The target, a bacterial cupin domain-containing protein: MSASIFTHLDDNHPGPWNPHPAFTGVSLKATLCGADTNNAFSAHLVRIDPGCVIGMHTHETQCELHEVAEGSGQCVLAGEVLDYAPGVSAVMPVGAAHEVRAGKNGLKILAKFVPPLV

The starting binder, a nanobody, numbered sequentially along its chain like the target: EVQLQESGGGLVQAGGSLRLSCAASGRTSSINTMGWFRQAPGKEREFVAEIYLGTSVTYYADSVKGRFTISRDNAKNTVYLQMNSLKPEDTAVYYCAARKDIFSPLDYWGQGTQVTVSS

In silico complex, binder last:
Amino acid sequence: MSASIFTHLDDNHPGPWNPHPAFTGVSLKATLCGADTNNAFSAHLVRIDPGCVIGMHTHETQCELHEVAEGSGQCVLAGEVLDYAPGVSAVMPVGAAHEVRAGKNGLKILAKFVPPLV
Amino acid sequence: EVQLQESGGGLVQAGGSLRLSCAASGRTSSINTMGWFRQAPGKEREFVAEIYLGTSVTYYADSVKGRFTISRDNAKNTVYLQMNSLKPEDTAVYYCAARKDIFSPLDYWGQGTQVTVSS
Repeated sequence: MSASIFTHLDDNHPGPWNPHPAFTGVSLKATLCGADTNNAFSAHLVRIDPGCVIGMHTHETQCELHEVAEGSGQCVLAGEVLDYAPGVSAVMPVGAAHEVRAGKNGLKILAKFVPPLV
Repeated sequence: EVQLQESGGGLVQAGGSLRLSCAASGRTSSINTMGWFRQAPGKEREFVAEIYLGTSVTYYADSVKGRFTISRDNAKNTVYLQMNSLKPEDTAVYYCAARKDIFSPLDYWGQGTQVTVSS
């Protein structure tokens, strides 16, 4: 069992922020992979700069849980707009198209994927 | 293993059009997206367009929206990039790429095809 499972799953998690090539102002940090969780789930910390957008996308095999940690913004899911603020959680069902928009203070989201994305 | 082979590159005058193709072979069930990246001399490789093979949901870089269209052929593991209204700044080597998910690592790359747009 690695130290990463029992320490920080936030900004203090060791490892790099990786800019997303398709979405300007979006960076990800993988915090847990399937191997860390006995193949139960994987996790990313997601940072979206002020005014930037994770454009409409799907996950063909994973259900995704968003837990808003910081900032404000919106998620568009199934034609509905969901306001994001710290403490908000939302589920992105398998195959459901969704988009995440950061407000003027940006967004930071703890994202989990079942089954593991990575 | 997945192999990607690009075709359709060439020399074209500004305002013209080209269509790039990318054929995937091998264990294609291991990928859910295919797309295009490009690299101009002296610059970093940049995202151009990507399509989800199951849903046909598409993504475009801002610099190509309205001019480029990515599409796919269900009968073949092939994606296309229709490039219209080409500009000299579109000059680059265009690489086909594929992955499991738009947030997964880009595991598979083609060899690249040169597109040159003259003024």

The site lay mostly on target loops. From the binder's CDR3, Phe103 nestled among target His20, Phe23, His57 and His59 and the strand residues Leu28 and Ile54, flanked by Asp101 and Ile102. In CDR2, Tyr52 and Tyr59 hydrogen-bonded to the target's backbone, while framework Phe37 and Phe47 rested against target Pro21. All structures and binding changes here were computed by a structure prediction model, and none was measured.

## Candidate 1: positions 29 and 101

The first candidate had phenylalanine in place of Ser29 and asparagine in place of Asp101. Ser29, in CDR1, had no steady target contact, whereas Asp101 hydrogen-bonded to target His59 and lay against it and Leu117. Model output for the pair indicated impaired binding, and the starting design remained the current lead. No reliable pose emerged. Losing the negative charge beside a histidine may have mattered, but the mutations were not separated.

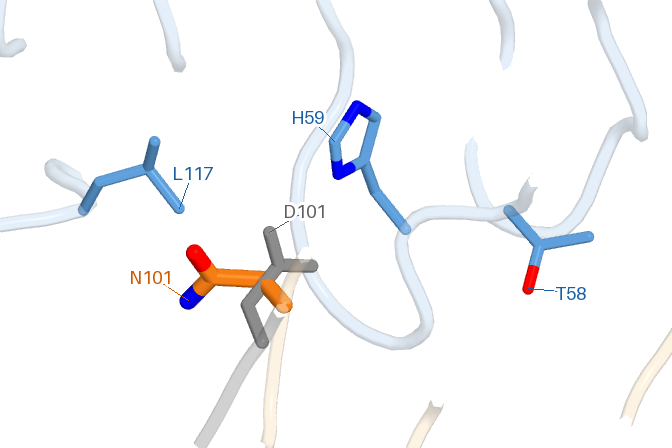
Asparagine (orange) in place of Asp101 (gray), with target Thr58, His59 and Leu117 (blue). Dashes in these pictures mark polar contacts in a single prediction; only those that persist from model to model count as bonds in the text.

## Candidate 2: position 103

Tyrosine was put in place of Phe103, the ring lodged among the target's histidines and hydrophobic residues. Scoring this mutation suggested essentially unchanged binding, and the current lead stayed. The tyrosine kept target Leu28 and His59, exchanged its other neighbors for His44, Val46, Phe113 and Leu117, and hydrogen-bonded to Glu64. The pocket apparently could accommodate a hydroxyl, with new contacts roughly offsetting those lost.

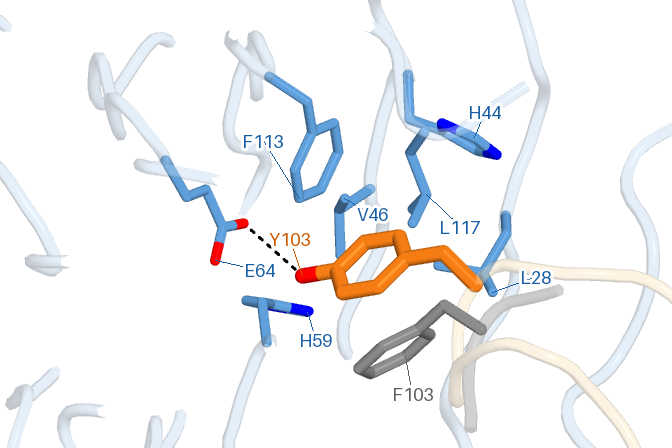
Tyrosine in place of Phe103, with target Leu28, His44, His59, Glu64 and Phe113.

## Candidate 3: positions 103 and 104

This candidate combined glutamine in place of the pocket-filling Phe103 with isoleucine in place of Ser104, which grazed target Leu117. Were the binder to take on both, the predicted result would be weaker binding, so neither was kept. The model could not place the binder with confidence. A flexible amide plausibly suited the pocket less than a ring did, although the isoleucine may have contributed.

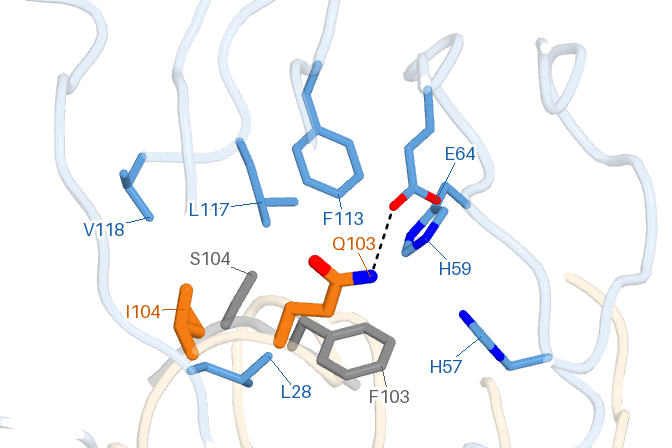
Glutamine and isoleucine in place of Phe103 and Ser104, with target Leu28, His59 and Leu117.

## Candidate 4: positions 32 and 100

Leucine went in place of Asn32, a CDR1 residue lying against target Glu60, and valine in place of Lys100, which only brushed target Leu117. Our model suggested that the pair hindered recognition, and both were dropped. The binding arrangement became uncertain. Leucine offers a carboxylate no polar partner, but its share of the effect was unknown.

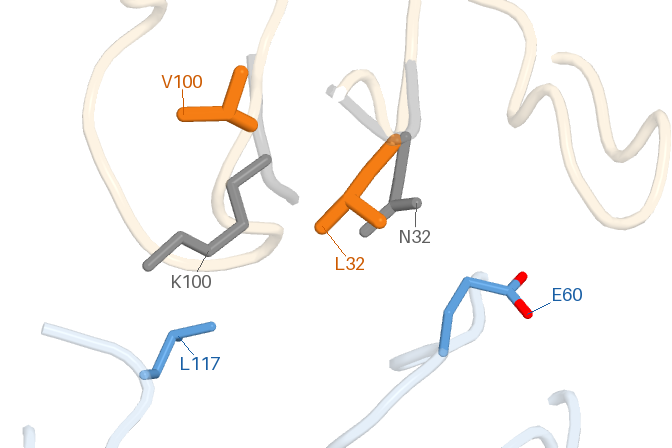
Leucine and valine in place of Asn32 and Lys100, overlaid on the earlier pose, with target Glu60 and Leu117.

## Candidate 5: positions 59 and 103

Tryptophan was introduced in place of both Tyr59 and the pocket residue Phe103. Tyr59 had touched target Phe23 and Met56 and hydrogen-bonded to the latter's backbone. Model output showed impaired binding, leaving the current lead unchanged. No dependable complex was obtained; either larger ring might have crowded its surroundings.

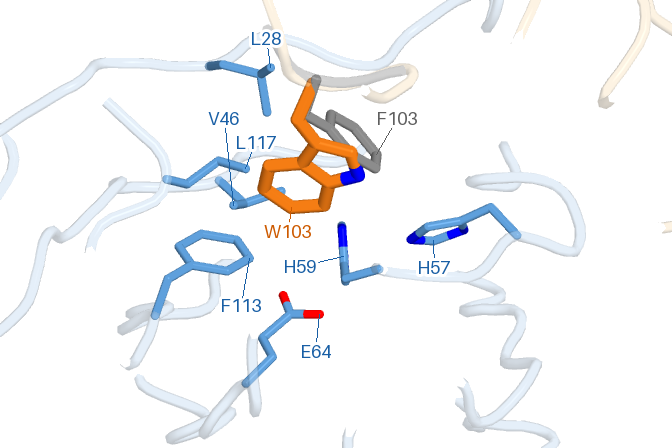
Tryptophan in place of Phe103, with target Leu28, His57, His59 and Phe113.

## Candidate 6: positions 57 and 102

Here phenylalanine stood in place of Val57, a CDR2 residue that scarcely reached target Met56, and valine in place of Ile102. The isoleucine had touched target His20, Phe23 and His57, with a hydrogen bond from its backbone to His20. Scoring the pair suggested better binding, and this candidate became the current lead.

Phe57 now lay against target Met56, while Val102 kept the hydrogen bond but no longer packed against His20. Aromatic rings pair well with methionine, making Phe57 a plausible contributor, though neither mutation was tested alone.

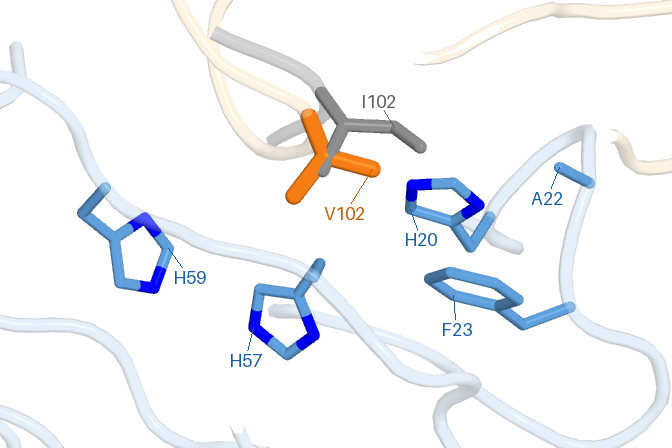
Valine in place of Ile102, with target His20, Phe23 and His57.

## Candidate 7: position 102

Leucine was tried in place of Val102, which contacted target Phe23 and His57 and bonded through its backbone to His20. Were the binder to adopt it, the expected result would be a large improvement in binding, and it joined Phe57 in the current lead.

Leu102 retained the hydrogen bond and Phe23, and regained packing against His20 while releasing His57. Elsewhere, binder Phe57 reached target His57 and Ala97, and binder Pro105 met Val118; contacts of Phe37 with target Pro21 and Tyr59 with target Gly55 lapsed. Leucine branches farther from the backbone than valine or isoleucine, which may have let the whole interface settle differently.

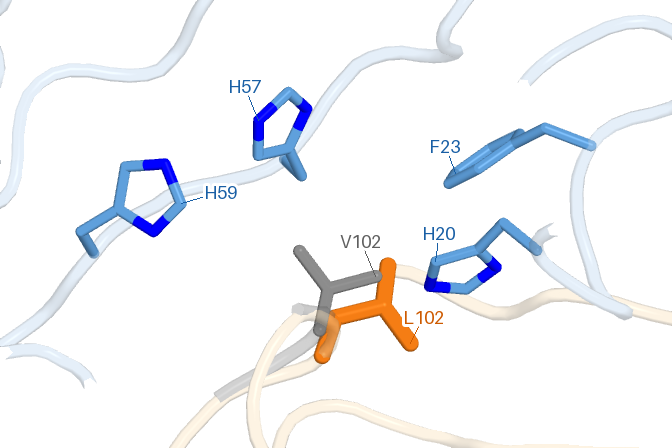
Leucine in place of Val102, with target His20, Phe23, His57 and His59.

## Candidate 8: position 100

Valine in place of Lys100, whose only contact was a glancing one with target Leu117, was now tested alone. Our model suggested that it severely hindered recognition, and lysine stayed. No credible pose remained. So slight a contact did not explain this; the lysine may have supported the conformation of CDR3.

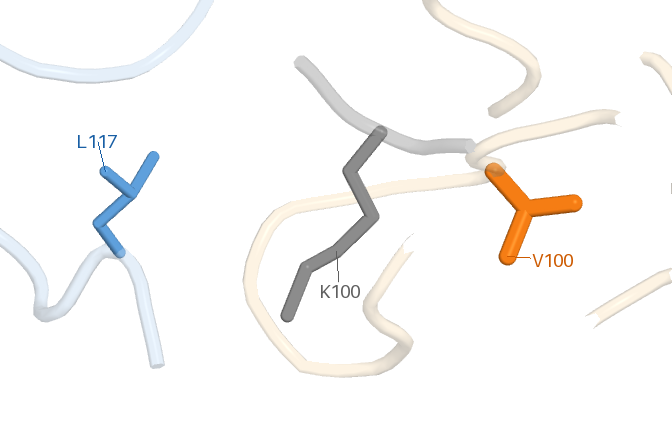
Valine in place of Lys100, overlaid on the earlier pose, with target Leu117.

## Candidate 9: position 105

The next mutation was methionine in place of Pro105, the CDR3 residue resting on target Val118. Model output pointed to greatly impaired binding, so proline was retained. The binder's placement was unresolved. Methionine is also hydrophobic, so the missing property was perhaps proline's restraint on the backbone.

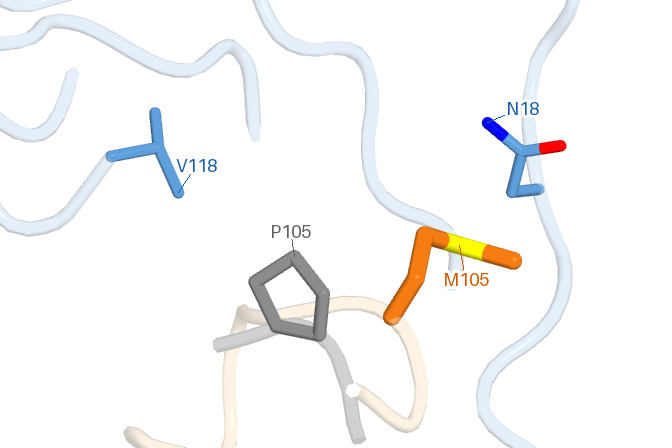
Methionine in place of Pro105, with target Asn18 and Val118.

## Candidate 10: positions 59 and 103

Phenylalanine in place of Tyr59 accompanied tryptophan in place of the pocket's Phe103. In the current lead, Tyr59 touched target Ala22 and Phe23 and hydrogen-bonded to the Met56 backbone. Scoring the pair suggested much poorer binding, and it was set aside.

Phe59 lay against target Phe23 and Met56 but lacked the hydrogen bond. Trp103 kept all the old pocket contacts, added target Val26 and hydrogen-bonded to His57. More contacts thus did not ensure a better prediction: the missing hydroxyl, the larger ring or both could have been responsible.

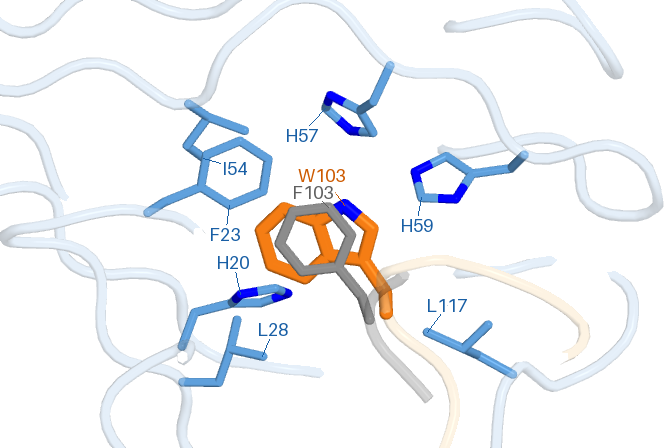
Tryptophan in place of Phe103, with target His20, Phe23, Leu28, Ile54 and His57.

## Candidate 11: position 52

Threonine was put in place of Tyr52, which by then lay against target His57 and Thr58 and hydrogen-bonded to the Thr58 backbone. Were the binder to take on this mutation, the predicted result would be improved binding, and the candidate became the current lead.

Thr52 made no steady target contact, but binder Phe37 regained target Pro21 and Leu102 gained target His57. Removing the bulky ring may have allowed a closer fit nearby that outweighed the lost hydrogen bond.

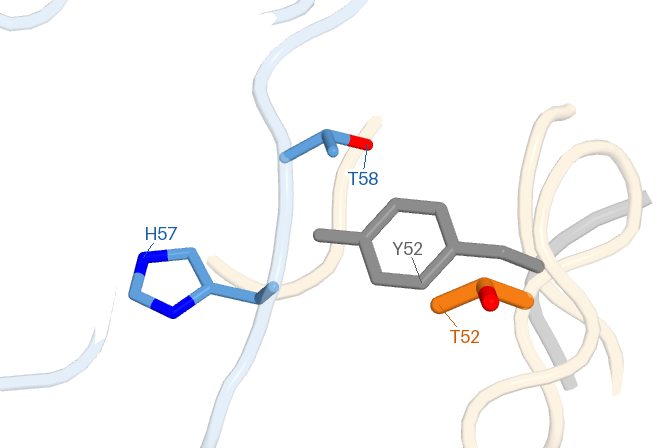
Threonine in place of Tyr52, with target His57 and Thr58.

## Candidate 12: position 57

Isoleucine went in place of Phe57, whose ring covered target Met56, His57 and Ala97. Our model suggested that this hindered recognition, and phenylalanine was kept. Ile57 merely grazed Met56, as the original valine had. The patch seemed to require the reach and flat face of a ring, beyond hydrophobicity alone.

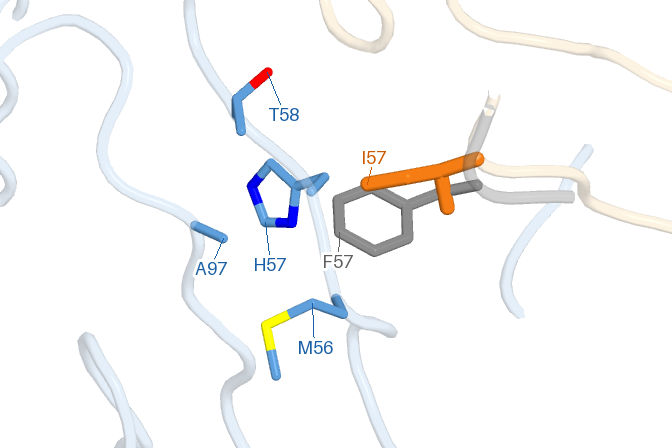
Isoleucine in place of Phe57, with target Met56, His57 and Ala97.

## Candidate 13: position 103

This candidate carried leucine in place of Phe103, which still touched target His20, Phe23, Leu28, Ile54, His57 and His59. Model output indicated impaired binding, and the current lead stood. Leu103 reached only Leu28 and His59. It probably underfilled a pocket whose aromatic lining had accepted phenylalanine and tyrosine about equally.

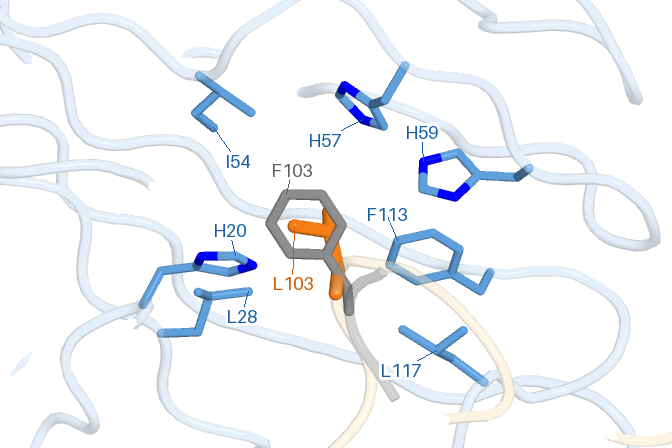
Leucine in place of Phe103, with target His20, Leu28, Ile54, His57 and His59.

## Candidate 14: position 59

Arginine was tried in place of Tyr59, the residue touching target Ala22 and Phe23 and bonded to the Met56 backbone. Scoring it suggested far poorer binding, so tyrosine remained. The model found no convincing pose. Arginine can donate hydrogen bonds, but a flexible, charged chain was probably ill suited to these nonpolar neighbors.

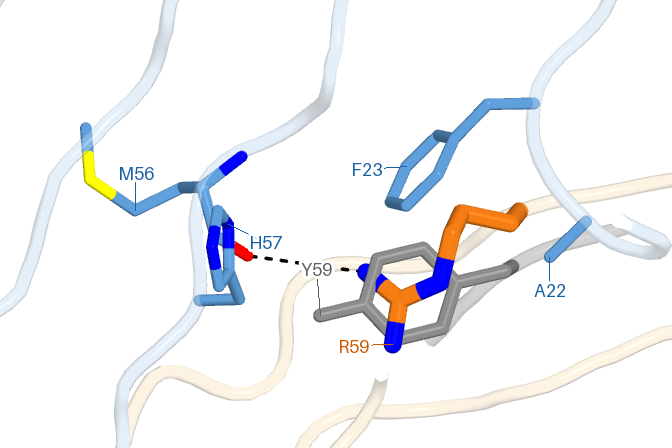
Arginine in place of Tyr59, with target Ala22, Phe23 and Met56.

## Candidate 15: positions 102 and 103

Histidine in place of Leu102 was paired with glutamine in place of Phe103. Both old residues packed against target His20, Phe23 and His57, with Phe103 extending to Leu28, Ile54 and His59. Were the binder to adopt both, the expected result would be a large loss of binding, and neither was carried forward. No trustworthy complex emerged, plausibly because the hydrophobic center of the interface had turned polar.

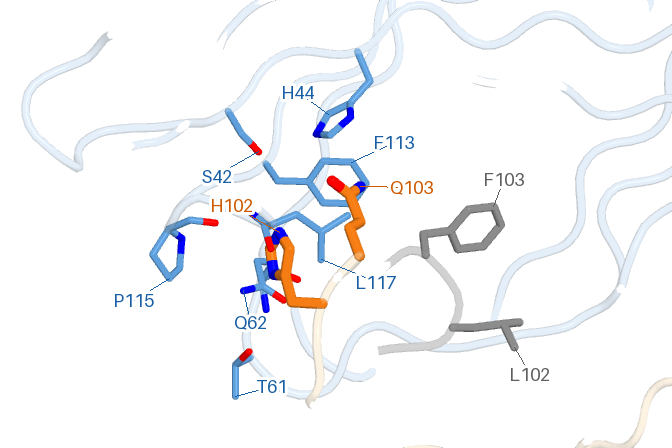
Histidine and glutamine in place of Leu102 and Phe103, overlaid on the earlier pose, with target His44, Phe113 and Leu117.

## Candidate 16: positions 57 and 59

Serine went in place of Phe57 and asparagine in place of Tyr59. Between them, the old rings spanned target Ala22, Phe23, Met56, His57 and Ala97. Our model suggested that the pair strongly hindered recognition, and the current lead was retained. The pose was left in doubt. Small polar side chains presumably could not cover this surface, though their separate effects were unknown.

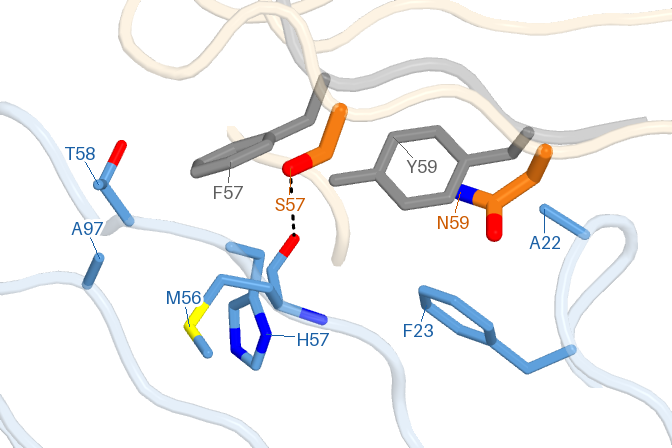
Serine and asparagine in place of Phe57 and Tyr59, with target Phe23, Met56, His57 and Ala97.

## Candidate 17: position 99

Leucine was put in place of Arg99, a CDR3 residue that only skimmed target His20 and Pro21. Model output showed sharply impaired binding, and arginine stayed. The binder had no well-defined position. The faint contacts did not account for this, and a role in shaping the loop was one possibility.

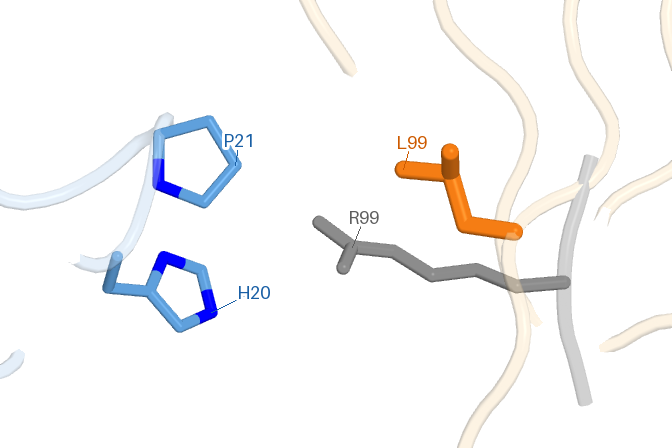
Leucine in place of Arg99, overlaid on the earlier pose, with target His20 and Pro21.

## The resulting design

Candidate 11 was the best overall, with threonine in place of Tyr52, phenylalanine in place of Val57 and leucine in place of Ile102. Its interface was modelled with confidence, and its predicted binding was far better than the starting design's.

Its sequence: EVQLQESGGGLVQAGGSLRLSCAASGRTSSINTMGWFRQAPGKEREFVAEITLGTSFTYYADSVKGRFTISRDNAKNTVYLQMNSLKPEDTAVYYCAARKDLFSPLDYWGQGTQVTVSS

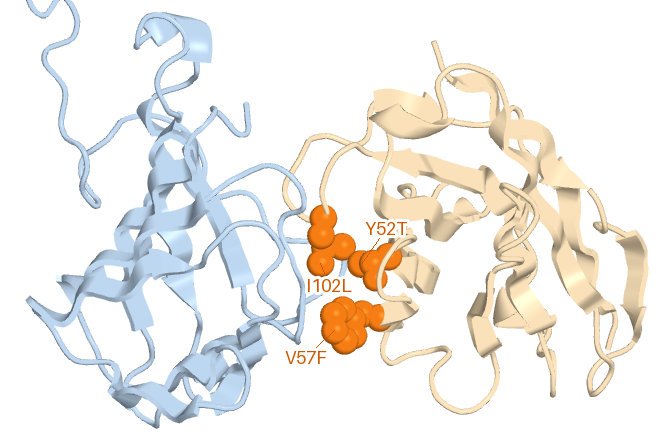
The final complex, with the target pale blue, the binder pale orange and the side chains that differ from the start as orange spheres.

## What the predictions favored

In CDR3, the predictions favored leucine at 102, against target His20, Phe23 and His57, and a six-membered aromatic ring at 103, reaching target Leu28. In CDR2, they favored phenylalanine at 57 over target Met56, His57 and Ala97, tyrosine at 59 for both packing and a bond to the target backbone, and the smaller threonine over tyrosine at 52. Binder Asn32 and Asp101 held contacts with target Glu60 and His59, respectively, but were never mutated alone; the framework contacts of Phe37 and Phe47 went untested.

The predictions argued against aliphatic replacements for the rings at 57 and 103, and against arginine at 59. Tryptophan or glutamine at 103 and histidine at 102 also fared poorly, though only alongside other mutations. They also favored leaving Arg99, Lys100 and Pro105 intact: each had little contact with the target, yet a hydrophobic replacement at any of them greatly weakened predicted binding.